Designing a Minibinder Against a Bacterial N-Acetyltransferase Domain

A tryptophan sits in the first strand of the target, a bacterial N-acetyltransferase domain-containing protein. That strand and a neighboring helix make up most of the site addressed by a 91-residue minibinder.

Target: MDETITCTWRDPLTDEEMVGLVRSHGGDAVAGWWDKVRTHSLGWVAARDGDGLLVGFVNVAWDGQDHAFLLDTKTRGSHQHRGIGTAVVQVAAAHARAAGCEWLHVDFEPHLRDFYFTACGFRPTDAGLIHLHSTP

Starting binder: MKPTISLYPGGSADVIADGQRFMLIVQRVDDRLRVWASRNEDPDDLSVAQHREFIVDSIDELPDRLSEALDVDDEELIRALVEAVDEAARR

Co-folded model of the target and the binder:
Amino acid sequence: MDETITCTWRDPLTDEEMVGLVRSHGGDAVAGWWDKVRTHSLGWVAARDGDGLLVGFVNVAWDGQDHAFLLDTKTRGSHQHRGIGTAVVQVAAAHARAAGCEWLHVDFEPHLRDFYFTACGFRPTDAGLIHLHSTP
Amino acid sequence: MKPTISLYPGGSADVIADGQRFMLIVQRVDDRLRVWASRNEDPDDLSVAQHREFIVDSIDELPDRLSEALDVDDEELIRALVEAVDEAARR
Repeated sequence: MDETITCTWRDPLTDEEMVGLVRSHGGDAVAGWWDKVRTHSLGWVAARDGDGLLVGFVNVAWDGQDHAFLLDTKTRGSHQHRGIGTAVVQVAAAHARAAGCEWLHVDFEPHLRDFYFTACGFRPTDAGLIHLHSTP
Repeated sequence: MKPTISLYPGGSADVIADGQRFMLIVQRVDDRLRVWASRNEDPDDLSVAQHREFIVDSIDELPDRLSEALDVDDEELIRALVEAVDEAARR
């Protein structure tokens, strides 16, 4: 039984750990994506249980100045509903703030409105997406 | 040197004291408080920072738990940290 969860900003993690976390939700893991993405990150948060298992994650991209972008929030399927998702997001927000960012941005699927707006405290705003891949 | 407390949405607080940043994230879990706490000696450069979780049944437990989690023994700073957690929990 895990006794304590830790959330660590910029904690080194392996591709295998990330693949394991994604697959815990039945997701399609793409090997090596984190190695590419992290070179553009301000930082990330890794949540680990008492055995060292990666149970939560969020990435923070940034423009190098005022704007940070919260991306790829993940919680291990076995650890959902334990407040870990909120914790990794709030730790990420605290560190983006400490790094001098003025704004932390997020976008998400509609079913996550209560999580981001209510639990995490994000303010609603207008945003937009252009899908840049050609799809038949 | 008086600690500075800042409160943020989602149960989050910072305390700045003696050139250090203390980060506190407070969650209500059932009738208890879960606290994620970190001590950062460089408030502007946080290369790797661990936030330790602890849970208390009442505010009265906070001084000892914060002192232990953050390795702090300054009574004025401990009082500011307790105030920050208490305030963050009310939001």

All structures here are predicted, and each verdict on binding is computed from their interfaces rather than measured.

Initially, the binder's fifth strand pairs with the target's first: binder A49 and H51 form backbone hydrogen bonds with target W9 and C7, respectively. Binder M23, I25 and W36 cover the target helix from A87 to H95. Each round changes the binder and is compared with the current lead, the best design so far.

Round 1 makes the change S47->T, which is predicted to be neutral. Either side chain only grazes target W9 and R10 from this loop, so the extra methyl group seems to have little to do. The starting design remains the current lead.

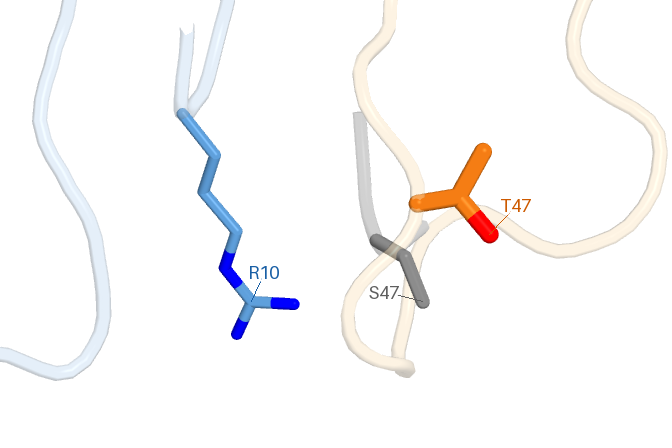
S47->T near target R10, with the old side chain gray, the new one orange and target residues blue, as in all close-ups. Throughout, dashed lines are the polar contacts of just the one model drawn; the text follows the consensus of the predictions, so the two can differ.

Round 2 combines L46->F, A49->T and Q50->E and is predicted to destabilize the complex severely. Previously, L46 lay against target H95 and A98, A49 paired with target W9, and Q50 touched target T6. The variant has no reliable modelled placement, so the cause cannot be traced, and it is dropped.

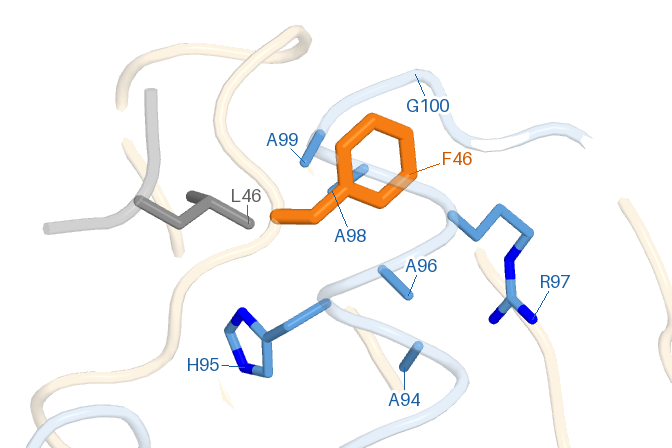
L46->F, overlaid on the earlier design's pose, beside target A94 through G100.

In round 3, D14->M, D44->N and E53->Y are predicted to strengthen binding. Y53 rests against target T4 and I5, replacing a glutamate that touched I5 and hydrogen-bonded to its backbone. Target R97 loses its salt bridge to D14 and its hydrogen bond to binder S12, while position 44 stays clear of the target. The ring may suit the nonpolar I5, although no change is tested alone. All three enter the current lead.

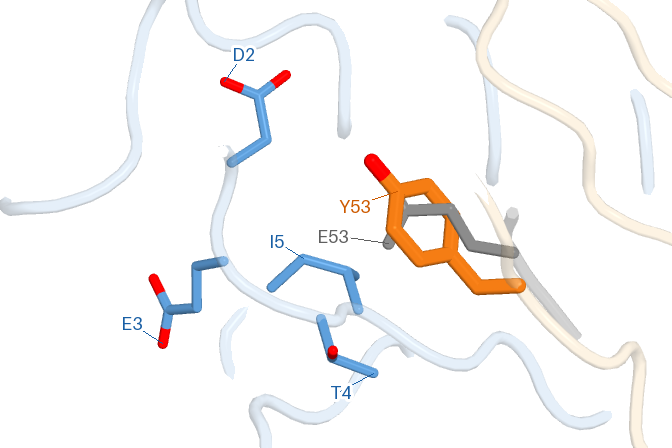
E53->Y beside target D2, E3, T4 and I5.

Round 4 tries G10->H, M23->Q and V48->E, a set computed to be highly unfavorable. No dependable pose emerges. M23 had covered target A94 and H95, V48 had touched target R10, and G10 had skirted target Q90, A119 and C120. Lost nonpolar contact or crowding could be responsible. The current lead stands.

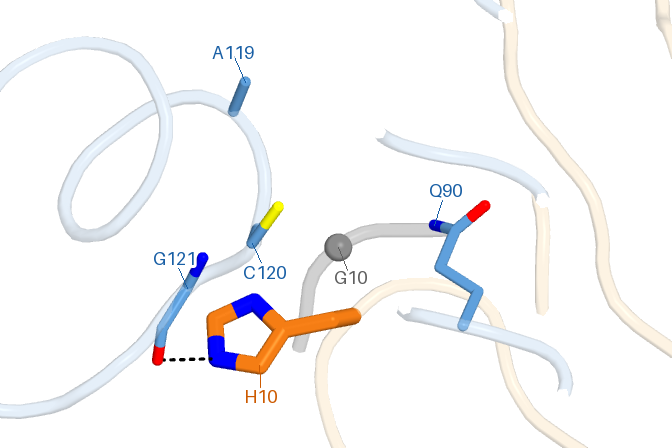
G10->H near target Q90, A119, C120 and G121.

The single change of round 5, H51->F, is predicted to stabilize the complex. Phenylalanine keeps the contacts with target C7 and V91 but gives up the hydrogen bond to target H95. The binder also slides along the target strand, so that position 51 pairs with I5 instead of C7, and binder P9, S12 and M23 now meet target Q90. A wholly nonpolar ring probably suits the cysteine and valine better, though the shift may contribute too. This becomes the current lead.

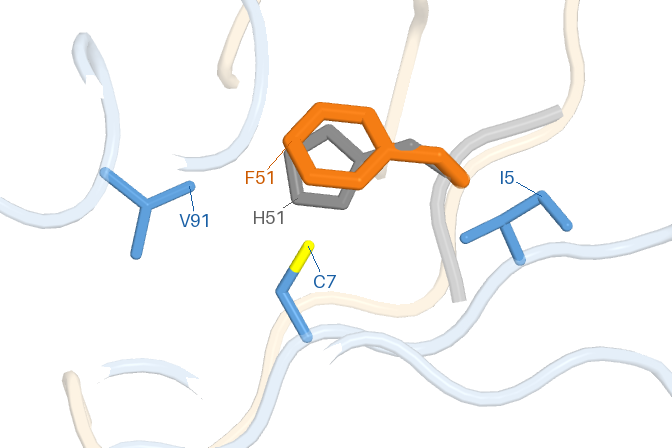
H51->F with target I5, C7 and V91, the old binder overlaid on the new pose.

Round 6 introduces M23->Q, Q27->R and W36->F, together predicted to be very damaging. Q23 loses methionine's contact with target V91, and R27 only brushes target T86, where glutamine had rested. F36 still covers target I5, G83, I84 and A87 but lacks the indole NH that can bond to the backbone of target R82. New contacts with target D2 and E3 apparently cannot compensate, and the set is discarded.

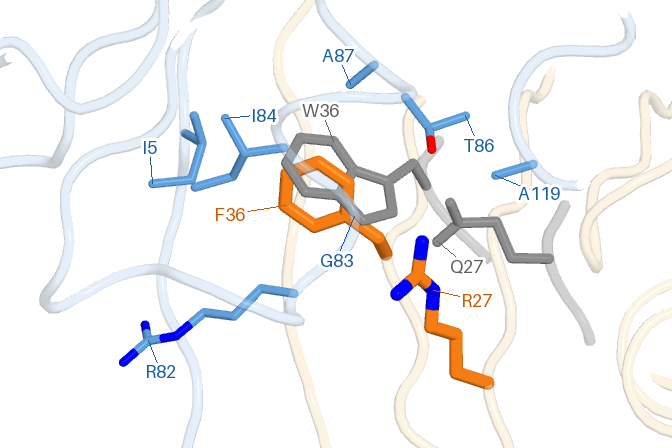
W36->F and Q27->R among target I5, R82, G83, I84, T86, A87 and A119.

Round 7 revisits S47->T, and the change is predicted to be tolerated, without gain. In the shifted pose, position 47 pairs with target W9 through its backbone, which serine and threonine do equally. Serine stays.

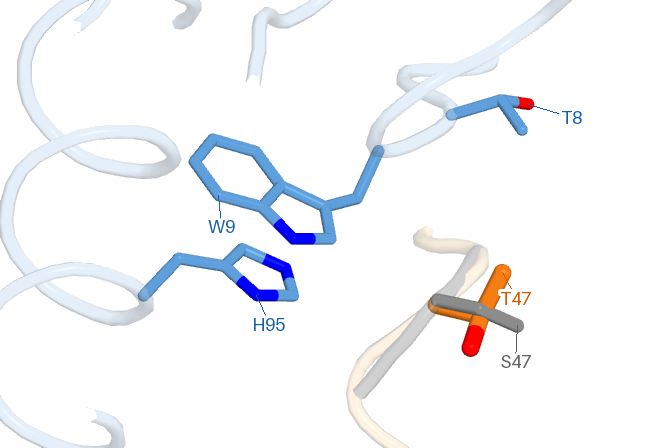
S47->T near target T8, W9 and H95.

In round 8, Y8->A and Y53->S are predicted to weaken binding sharply. Alanine no longer reaches target R97. S53 hydrogen-bonds to the backbone of target E3 but loses tyrosine's contact with target R82, and binder W36 leaves target A87. The new bonds seem a poor exchange for the surface two rings covered, and the current lead keeps both tyrosines.

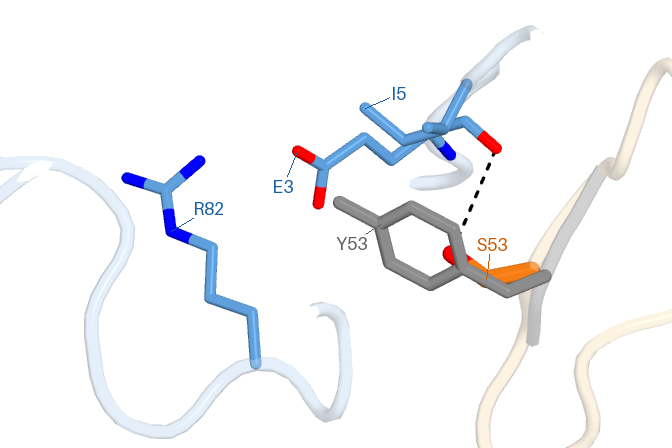
Y53->S near target E3, I5 and R82.

Round 9 pairs A49->L with Y53->I and is predicted to be beneficial. L49 keeps the backbone pairing with target C7 and also reaches target V91. I53 leaves target R82 to pair with target E3 and lie against E3 and I5. Although W36 loses its hold on R82, the longer strand pairing and added nonpolar contact plausibly outweigh this. Both changes join the current lead, their separate contributions unknown.

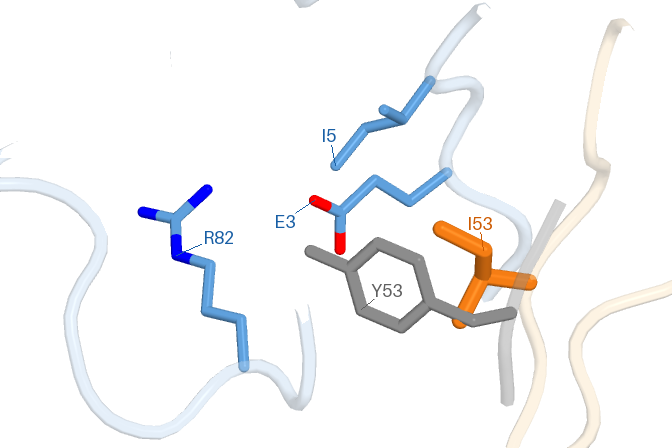
Y53->I near target E3, I5 and R82.

For round 10, G10->N, Q27->F and F51->Y are computed to be strongly unfavorable. N10 hydrogen-bonds to target Q90 and C120, but binder P9 and S12 lose their contacts with Q90. F27 cannot make glutamine's hydrogen bond to the backbone of target G83. Y51 retains phenylalanine's contacts while bringing a hydroxyl toward a nonpolar patch. Any of these could be costly, and none is kept.

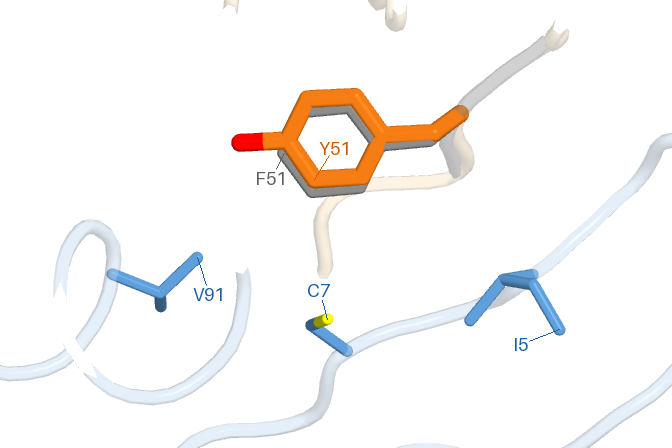
F51->Y against target I5, C7 and V91.

Round 11 tests Q27->R with W36->K, which is predicted to destabilize the complex greatly. R27 trades the bond to target G83 for a salt bridge with target D114. K36 hydrogen-bonds to target T86 but abandons target I5, I84 and A87, and binder R34 loses its bond to target R82. A slender, charged chain is probably a poor substitute for the broad indole here. The current lead is unchanged.

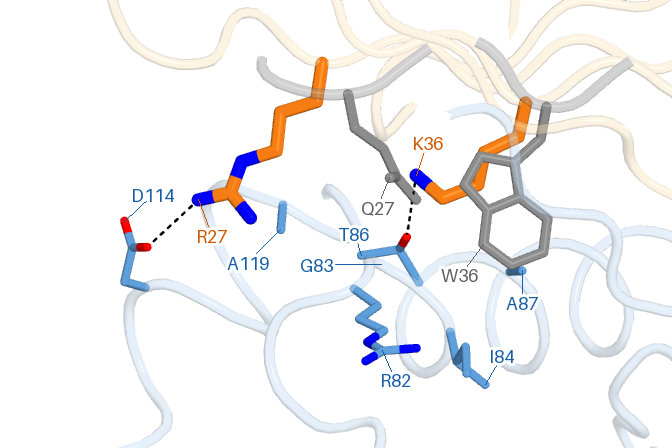
W36->K and Q27->R with target R82, G83, I84, T86, A87, D114 and A119.

Round 12 brings P9->D, I25->L and L46->I, predicted overall to be neutral. L25 covers target A87 and Q90 as isoleucine did, and I46 keeps the backbone bond to target H95. D9 gains a salt bridge with target R123 but loses proline's contacts with target Q90 and G121, while M23 leaves Q90 and V91. Gains and losses appear to cancel, and the set is not adopted.

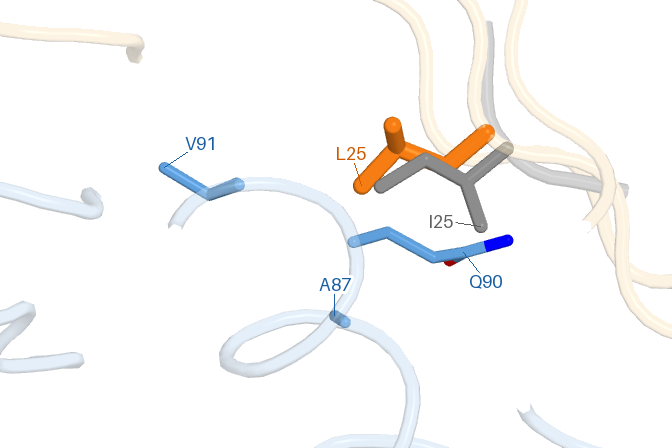
I25->L beside target A87, Q90 and V91.

In round 13, S47->T, L49->E and F51->Y are predicted to be highly deleterious. The strand slips back to its starting register, with E49 pairing with target W9 and Y51 with target C7. Y51 hydrogen-bonds to target H95, but position 49 loses target V91. Since S47->T alone is predicted to be neutral, the added polarity at 49 and 51 is the likelier cause. The variant is set aside.

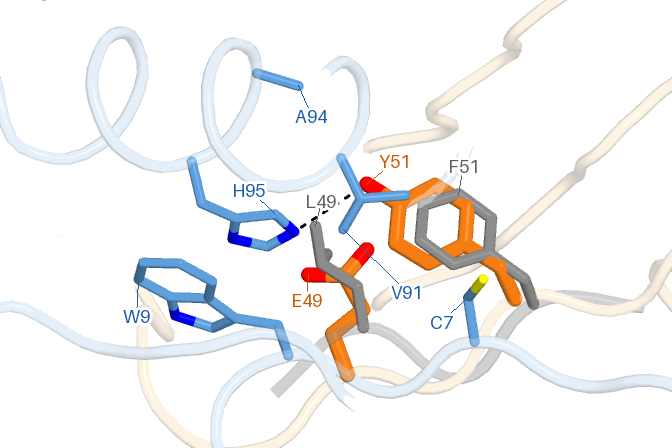
F51->Y and L49->E near target C7, W9, V91, A94 and H95, the old binder overlaid on the new pose.

Round 14 makes G10->P, M14->T and L46->M, which are predicted to be tolerated but no better. P10 takes over the contacts with target Q90 and G121 that P9 loses. M46 adds contact with target A94 and H95, and position 14 was already peripheral. With contacts largely redistributed, the current lead remains.

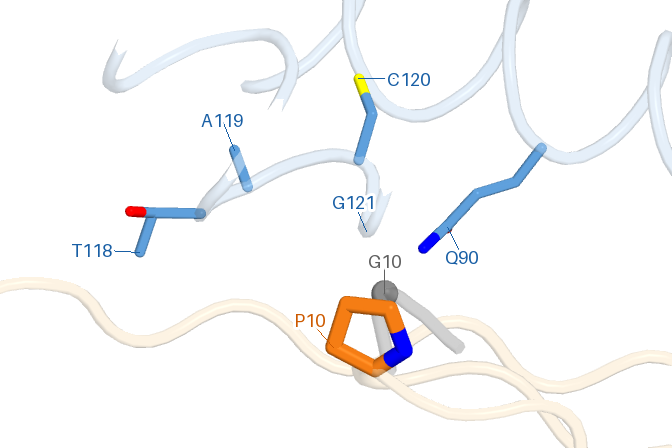
G10->P near target Q90, T118, A119, C120 and G121.

Round 15 combines G10->K, M23->Y and R34->Y and is predicted to weaken binding greatly. K10 stretches along target T118 through G121 as P9 loses its contacts. Y23 bonds to the backbone of target Q90 but leaves target V91. Y34 loses arginine's hydrogen bonds to the backbone of target H81 and R82, perhaps an important anchor. These changes are rejected.

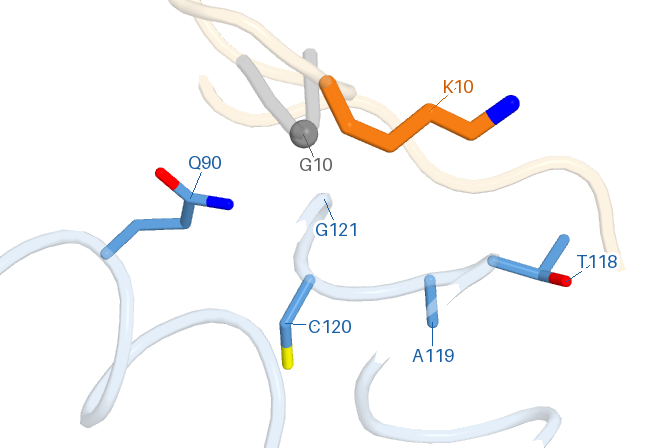
G10->K near target Q90, T118, A119, C120 and G121.

In round 16, R34->A and W36->L are computed to be very unfavorable. A34 cannot reach target H81 and R82. L36 retains target G83 but loses I5, I84 and A87, and binder Q27 also lets go of G83. The smaller side chains seem to loosen the grip on this whole region, so the current lead stands.

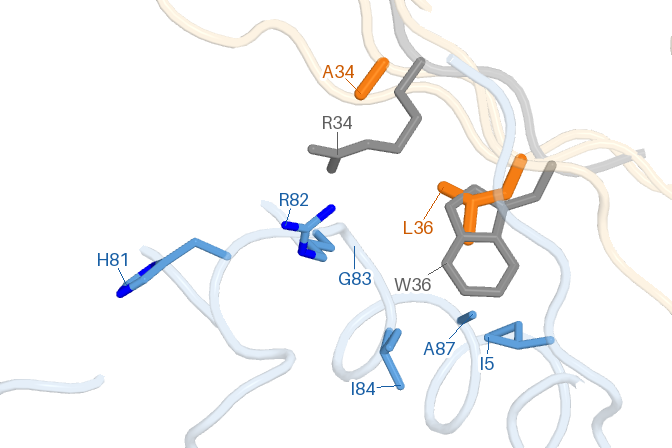
W36->L and R34->A with target I5, H81, R82, G83, I84 and A87.

The best design is therefore that of round 9, carrying D14->M, D44->N, A49->L, H51->F and E53->I. Its interface is modelled with confidence, and it is predicted to bind far more strongly than the start.

Final binder: MKPTISLYPGGSAMVIADGQRFMLIVQRVDDRLRVWASRNEDPNDLSVLQFRIFIVDSIDELPDRLSEALDVDDEELIRALVEAVDEAARR

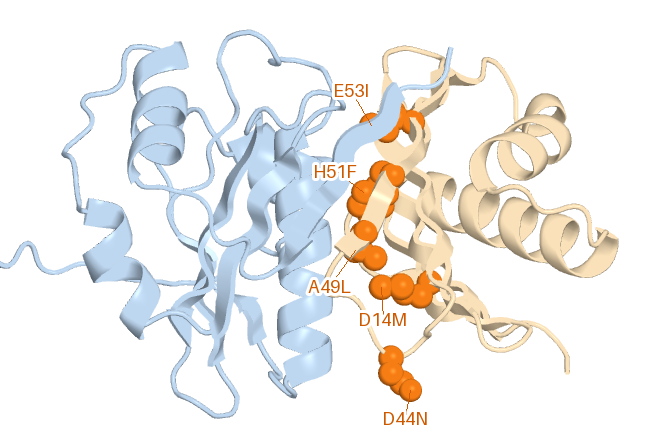
The final complex, with the target pale blue, the binder pale orange and side chains that differ from the start as orange spheres.

For this target, the predictions favor a paired strand backed by nonpolar side chains. Binder positions 47, 49, 51 and 53 pair with target W9, C7, I5 and E3, respectively. Serine or threonine serves at 47, while L49, F51 and I53 cover target V91, C7 and I5. Along the helix and its preceding loop, the predictions favor methionine at binder 23, an aliphatic residue at 25, tryptophan at 36, and Q27 and R34 as donors to the target backbone. Binder Y8 supplies a ring against target R97.

They disfavor polar replacements at binder 23, 49 and 51, smaller side chains at 34 and 36, trimming both 8 and 53, and histidine, asparagine or lysine at 10, though most of this evidence comes from combined changes. New hydrogen bonds and salt bridges seldom appear to repay lost nonpolar contact.